# Substitutions in a nanobody against an Ignisphaera aggregans endonuclease

The target is an endonuclease from Ignisphaera aggregans.

Target sequence: MLYSESVIIERLTKKLLALGYDVYSNFKYMGLEFDVMAIEPSKELQRPLVHIFEVKVRAKSRIIDQIEKRLELADYLYVVVPYRLYPWILKKINNLVGVVIYKNDELFVFKTPIFIGNGHRLLTQITSR

Starting nanobody, numbered sequentially along the chain: QVQLVESGGGLVQAGGSLRLSCAASGYTSSIYAMGWFRQAPGKEREGVAAMNIDNGNTLYADSVKGRFTISRDKGKNTVYLQMDSLKPEDTATYYCAAQLRSSWPRGFTQWGQGTQVTVSS

Predicted complex (target, then binder):
């Protein structure tokens, strides 16, 4: 059985809000739609950090190209998949991208994302509004 | 601050078993999840098994399902990896790792020193 993207997005949003993030779901910018974007407040003087989560519930080969377009706009980028897609996505995904597993209403980060450093490009669109 | 110490590695013949232990100390109330990772020479470190400490939910890599079991000792901050039906391809350095509540969603940020598991044919 395939999971609904909206159920996973809702669960992820609730978890991030409980951890103190500013969260935007289904955010659109320059022709891209972001399933979940989370803004981590910085304790440093630099700027807040941008986390982008893309939820995929089916194993489609085009997912990799879609994820790579978001590398230019994130500080951290994640793909969120049901447990059954884990072996497939891990072999396909860019090494910078974290992998979050959804199973039994639980979200678990099984591959750690690597810092990208491009989140400043999206912050001006959020803070100017 | 959290410290993780692995033990239980060693040499075993194919088909045999080993049980790894990982003792957590320090500010252990900050731990959200614990897991086991492994790295063979010339390969990337890979996830083997993980457990959410609050609810006991587990995840396993496909290559170890049905052969490995992650468990914990109630009342202690120790997790175990029972490894049965071992194969030569299981040969690796095994690391215990912890994910802190404050580091989600960044994953596992606390690591042990590793323990060697060698499976001879």
């Amino acid at each position: 059985m395939l999971y609904s993207e909206s159920v996973i997005i809702e669960r992820l949003t609730k978890k991030l809000l409980a951890l103190g993030y500013d969260v935007y779901s289904n955010f659109k910018y320059m022709g891209l739609e972001f399933d979940v974007m989370a803004i981590e407040p910085s304790k440093e003087l630099q700027r807040p950090l941008v986390h982008i989560f893309e939820v995929k519930v089916r194993a489609k080969s085009r997912i990799i190209d879609q994820i790579e377009k978001r590398l230019e706009l994130a500080d951290y980028l994640y793909v969120v998949v049901p447990y059954r897609l884990y072996p497939w996505i891990l072999k396909k995904i860019n090494n910078l991208v974290g992998v979050v597993i959804y199973k039994n209403d639980e979200l678990f980060v099984f591959k750690t994302p690597i810092f990208i450093g491009n989140g400043h490009r999206l912050l001006t669109q959020i803070t100017s509004r | 601050q959290v410290q993780l110490v692995e033990s239980g590695g060693g040499l075993v013949q194919a088909g045999g078993s080993l049980r790894l232990s990982c003792a957590a100390s320090g500010y252990t109330s900050s731990i959200y999840a614990m897991g086991w990772f492994r790295q063979a020479p010339g390969k990337e470190r890979e996830g083997v098994a993980a457990m959410n400490i609050d609810n006991g939910n587990t995840l396993y890599a496909d290559s170890v399902k049905g052969r490995f079991t992650i468990s914990r000792d109630k009342g202690k901050n120790t997790v175990y990896l029972q490894m049965d039906s071992l194969k030569p391809e299981d040969t690796a350095t095994y690391y215990c790792a912890a994910q802190l509540r404050s580091s989600w969603p960044r994953g596992f940020t606390q690591w042990g020193q590793g323990t060697q598991v060698t499976v001879s044919s």

All structures and effects on binding here are computed, and none has been tested by experiment.

## G107H

Would G107H, in the binder's CDR3 loop, be a gain or a loss for binding?

Prediction: A loss. Histidine puts a ring where glycine has no side chain. Neither the starting design nor this candidate can be placed reliably on the target, so contacts cannot explain the result. Glycine stays.

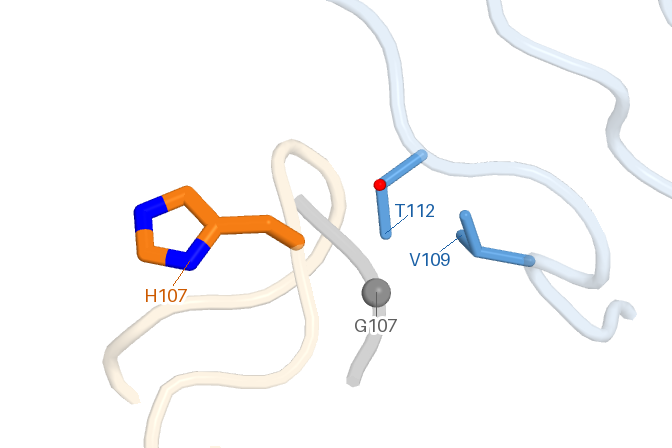
G107H near target V109 and T112, with the old side chain in gray, the new one in orange and target residues in blue. Each close-up shows one of several predicted models, with close polar atoms joined by dashes; the discussion ignores those that don't recur across predictions.

## R106G

Does R106G, also in CDR3, improve, impair or maintain binding?

Prediction: It likely impairs it. The substitution removes a long, positively charged side chain and makes the backbone more flexible. With the binding position uncertain both before and after, we cannot tell which change matters. Arginine is kept.

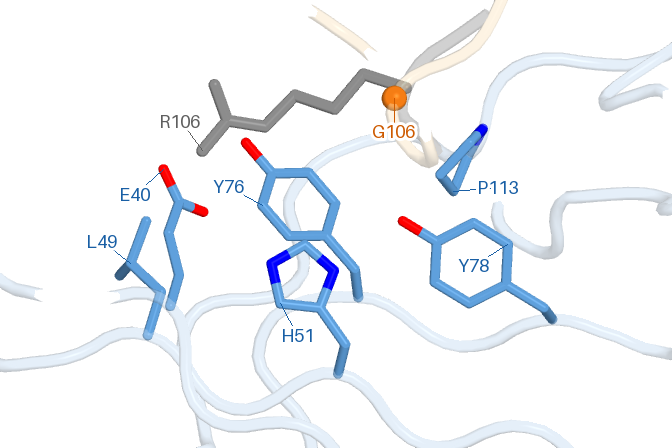
R106G with target E40, H51, Y76 and Y78.

## P105L

Where does the candidate with P105L in CDR3 land relative to the starting design?

Prediction: Far above it. The binder now takes up a well-defined position on the target. Its L105 nestles against target Y21, H51, F53 and Y78, and its backbone forms a hydrogen bond to Y78.

Leucine's nonpolar side chain plausibly suits this cluster of rings. Removing proline also frees the backbone and restores an amide hydrogen, which may help the loop fit. P105L is carried forward.

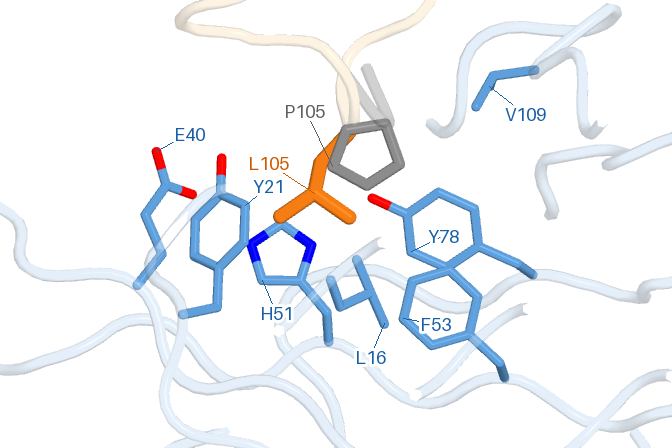
P105L among target Y21, H51, F53 and Y78.

## N57Y

How does N57Y, in CDR2, fare against the best design so far?

Prediction: About equally. Binder N57 rests against target E106, whereas tyrosine only grazes target N104, E106 and F108. Binder N52 also stops packing against E106. The larger ring seems to find no useful surface, and asparagine stays.

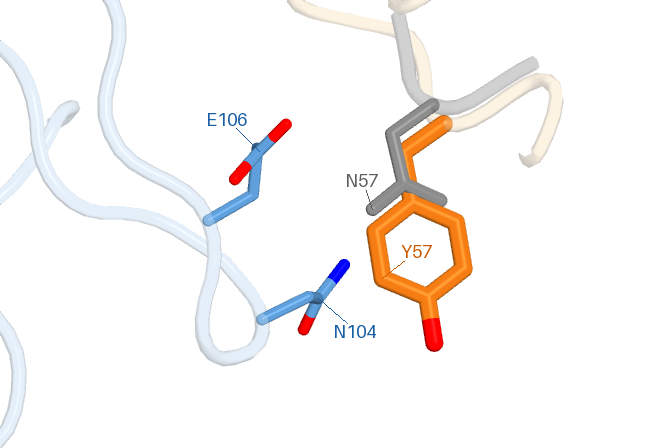
N57Y beside target N104 and E106.

## L105K

Would L105K, in CDR3, make binding weaker or stronger?

Prediction: Much weaker, most likely. Leucine sits among target Y21, H51, F53 and Y78, but with lysine the binder no longer has a dependable placement. Burying a charge among those rings is probably too costly. Leucine remains.

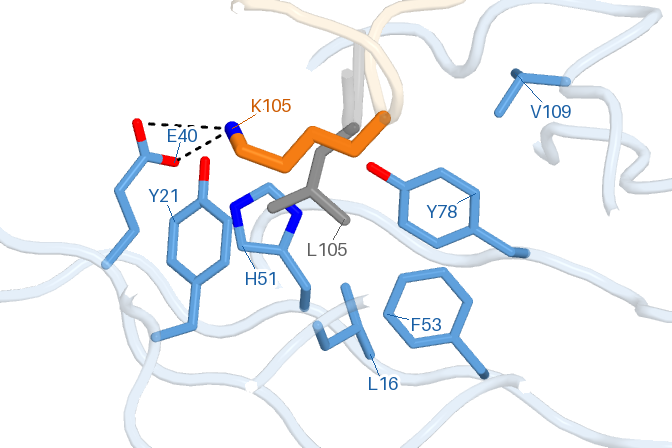
L105K with target Y21, H51, F53 and Y78.

## N52Y

Is N52Y, in CDR2, tolerated without loss of affinity?

Prediction: No, affinity is expected to fall. Binder N52 touches target E106 and hydrogen-bonds to it. Tyrosine lies against target E106, L107 and F108 and bonds to the backbone of the latter two, but gives up the bond to E106. That polar link may be worth more than the wider contact, or the ring may fit awkwardly. N52 is retained.

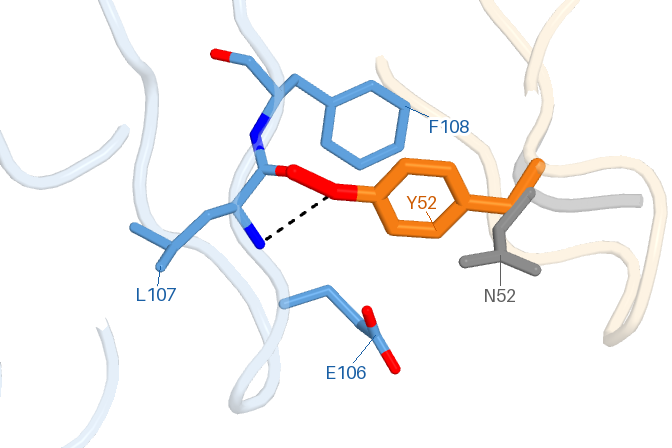
N52Y alongside target E106, L107 and F108.

## L105G

Would L105G, in CDR3, be a gain or a loss for binding?

Prediction: A loss. Glycine keeps the backbone hydrogen bond to target Y78 but loses all of leucine's packing, and a new contact between binder W104 and target F53 does not make up for it. This suggests that the leucine side chain itself contributes, beyond simply replacing proline. Leucine stays.

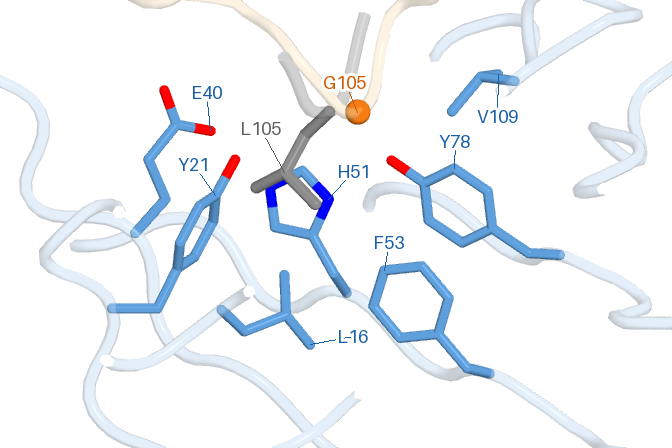
L105G facing target Y21, H51, F53 and Y78.

## Q99N

Would you expect Q99N, near the start of CDR3, to improve, impair or maintain binding?

Prediction: It likely improves it. Glutamine only brushes target V109, and asparagine, the same amide on a shorter chain, makes no lasting contact with the target. The contacts do not explain the gain. Q99N joins P105L in the best design so far.

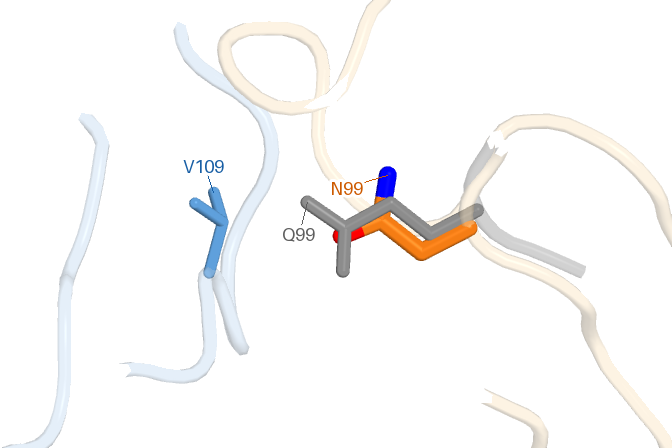
Q99N near target V109.

## G107F

Where does G107F, in CDR3, land relative to the best design so far?

Prediction: Far below it. Binder G107 lies just within reach of target V109 and T112, and with phenylalanine there the complex can no longer be modelled reliably. Since histidine also did worse, this position may lack room for a ring or need glycine's backbone freedom. G107 is kept.

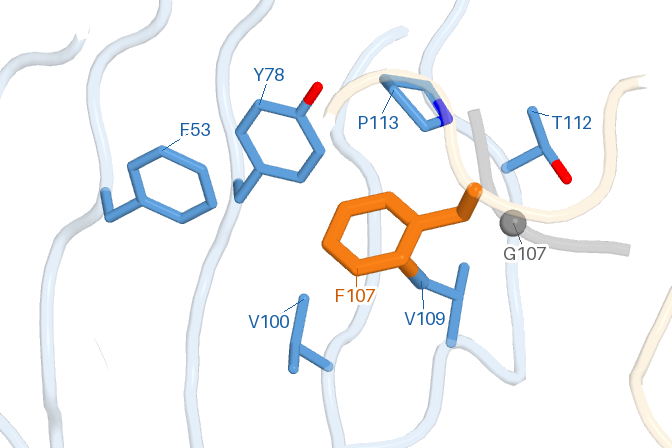
G107F with target F53, Y78, V109 and T112.

## R106T

How does R106T, in CDR3, fare against the best design so far?

Prediction: Far worse. Binder R106 forms a salt bridge with target E40, leans on target Y76 and hydrogen-bonds through its backbone to target T112. Threonine preserves only the backbone bond. Arginine's charge and reach appear important, consistent with the earlier loss for R106G, and it stays.

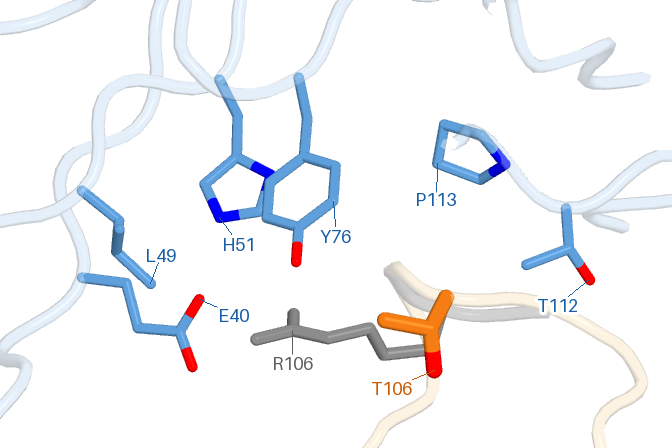
R106T with target E40, Y76 and T112.

## W104I

Would the candidate with W104I in CDR3 bind more weakly or more strongly?

Prediction: More strongly, most likely. Tryptophan contacts target L12, K15, L16, L19, V100, L107 and V109, while isoleucine touches just L19. Binder Y32 also loses its hydrogen bond to target K15, and binder L105 its packing against target Y78.

These losses do not explain a gain, although binder N57 does pick up contact with target E106. Perhaps the smaller hydrophobic side chain lets the loop settle with less strain. W104I is carried forward with P105L and Q99N.

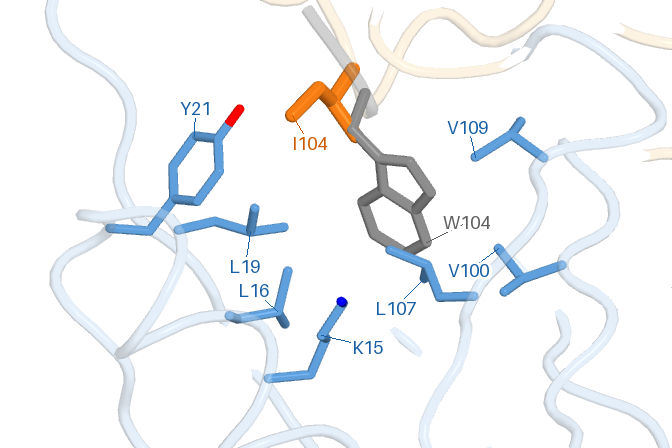
W104I with target K15, L16, L19 and V109.

## N52R

Can CDR2 take N52R without loss of affinity?

Prediction: Yes, with modelled affinity about unchanged. Arginine replaces the hydrogen bond to target E106 with a salt bridge and reaches target F108. However, it approaches the positive charge of target K15, and binder Y32 loses its bond to E106. These effects may cancel. Unlike tyrosine, arginine keeps a polar link to E106, which could be why it is tolerated. N52 stays.

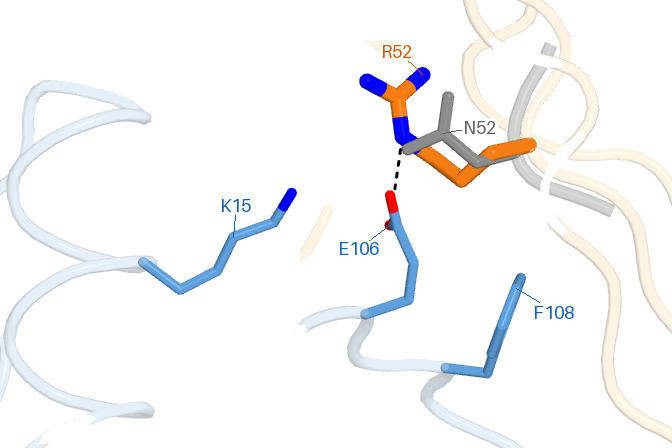
N52R near target K15, E106 and F108.

## I53L

Is I53L, in CDR2, a gain or a loss for binding?

Prediction: Neither one. The two side chains are similar in size and chemistry, and neither holds a consistent contact with the target. Binder N52 gains contact with target F108, to no evident benefit. Isoleucine remains.

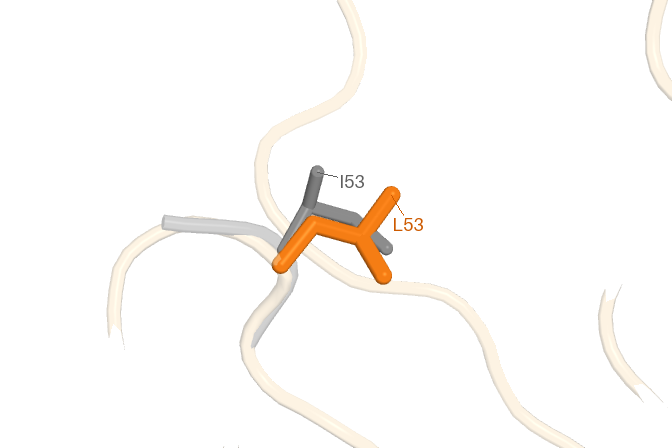
I53L, with no target residue close enough to be drawn.

## N55R

Does N55R, in CDR2, improve, impair or maintain binding?

Prediction: It likely maintains it. Asparagine's hydrogen bond to target E106 gives way to salt bridges with target D105 and E106, and binder N57 gains a bond to the backbone of target N104. Once again, though, arginine comes near target K15, and repulsion may offset the attraction. N55 is retained.

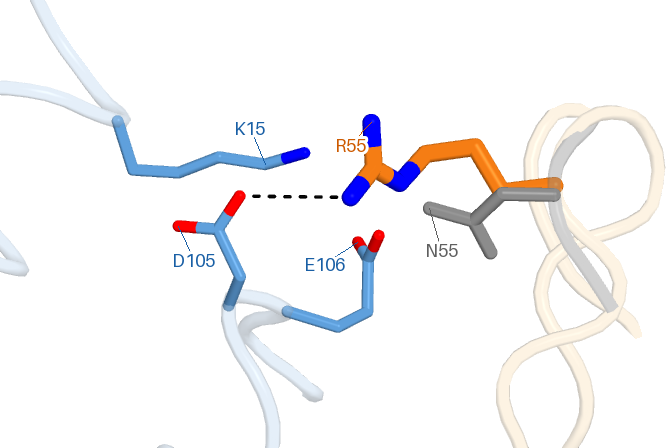
N55R near target K15, D105 and E106.

## A50E

Where does A50E, in CDR2, land relative to the best design so far?

Prediction: Far below it. Alanine fits against target F108 and F110. Glutamate still touches both, but the binder shifts, losing the bond from its Y32 to target E106, the packing of its A33 against target F108 and the backbone bond from its G47 to target Y86. A larger, charged side chain probably cannot be accommodated against these nonpolar rings. Alanine stays.

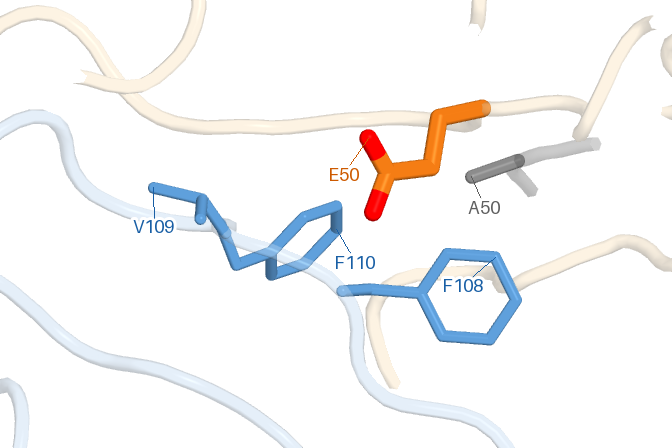
A50E against target F108, V109 and F110.

## The resulting design

The best design overall carries Q99N, W104I and P105L. It has a well-defined modelled interface and is predicted to bind far better than the start.

Final sequence: QVQLVESGGGLVQAGGSLRLSCAASGYTSSIYAMGWFRQAPGKEREGVAAMNIDNGNTLYADSVKGRFTISRDKGKNTVYLQMDSLKPEDTATYYCAANLRSSILRGFTQWGQGTQVTVSS

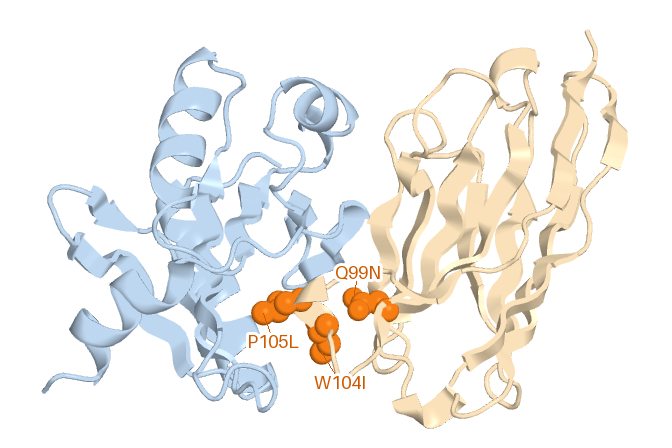
The whole final complex, with the target in pale blue, the binder in pale orange and the side chains that differ from the start as orange spheres.

## What does this target want from a binder?

In CDR3, the predictions favor leucine at 105 against target L16, Y21, H51 and F53, and arginine at 106 reaching target E40 and Y76. Their backbones bond to target Y78 and T112, respectively. Around them, the preference is for isoleucine over tryptophan at 104, glycine at 107 and, for reasons the contacts leave open, asparagine over glutamine at 99.

A second nonpolar patch, target F108 and F110, is covered by binder A33, F37, A50, L59 and the binder's own F108. Of these only position 50 was varied, and small, nonpolar alanine is strongly favored over glutamate. Nearby, target E106 takes hydrogen bonds from binder Y32, N52 and N55. Neutral polar side chains appear sufficient there, since arginine at 52 or 55 brings no predicted gain.

The predictions argue against lysine, glycine or proline at binder position 105, shortening R106, placing rings at 107 or 52, and putting an acid at 50. They also caution against judging a side chain by how much it touches: at both 52 and 104, the residue with the widest contacts is not the one favored.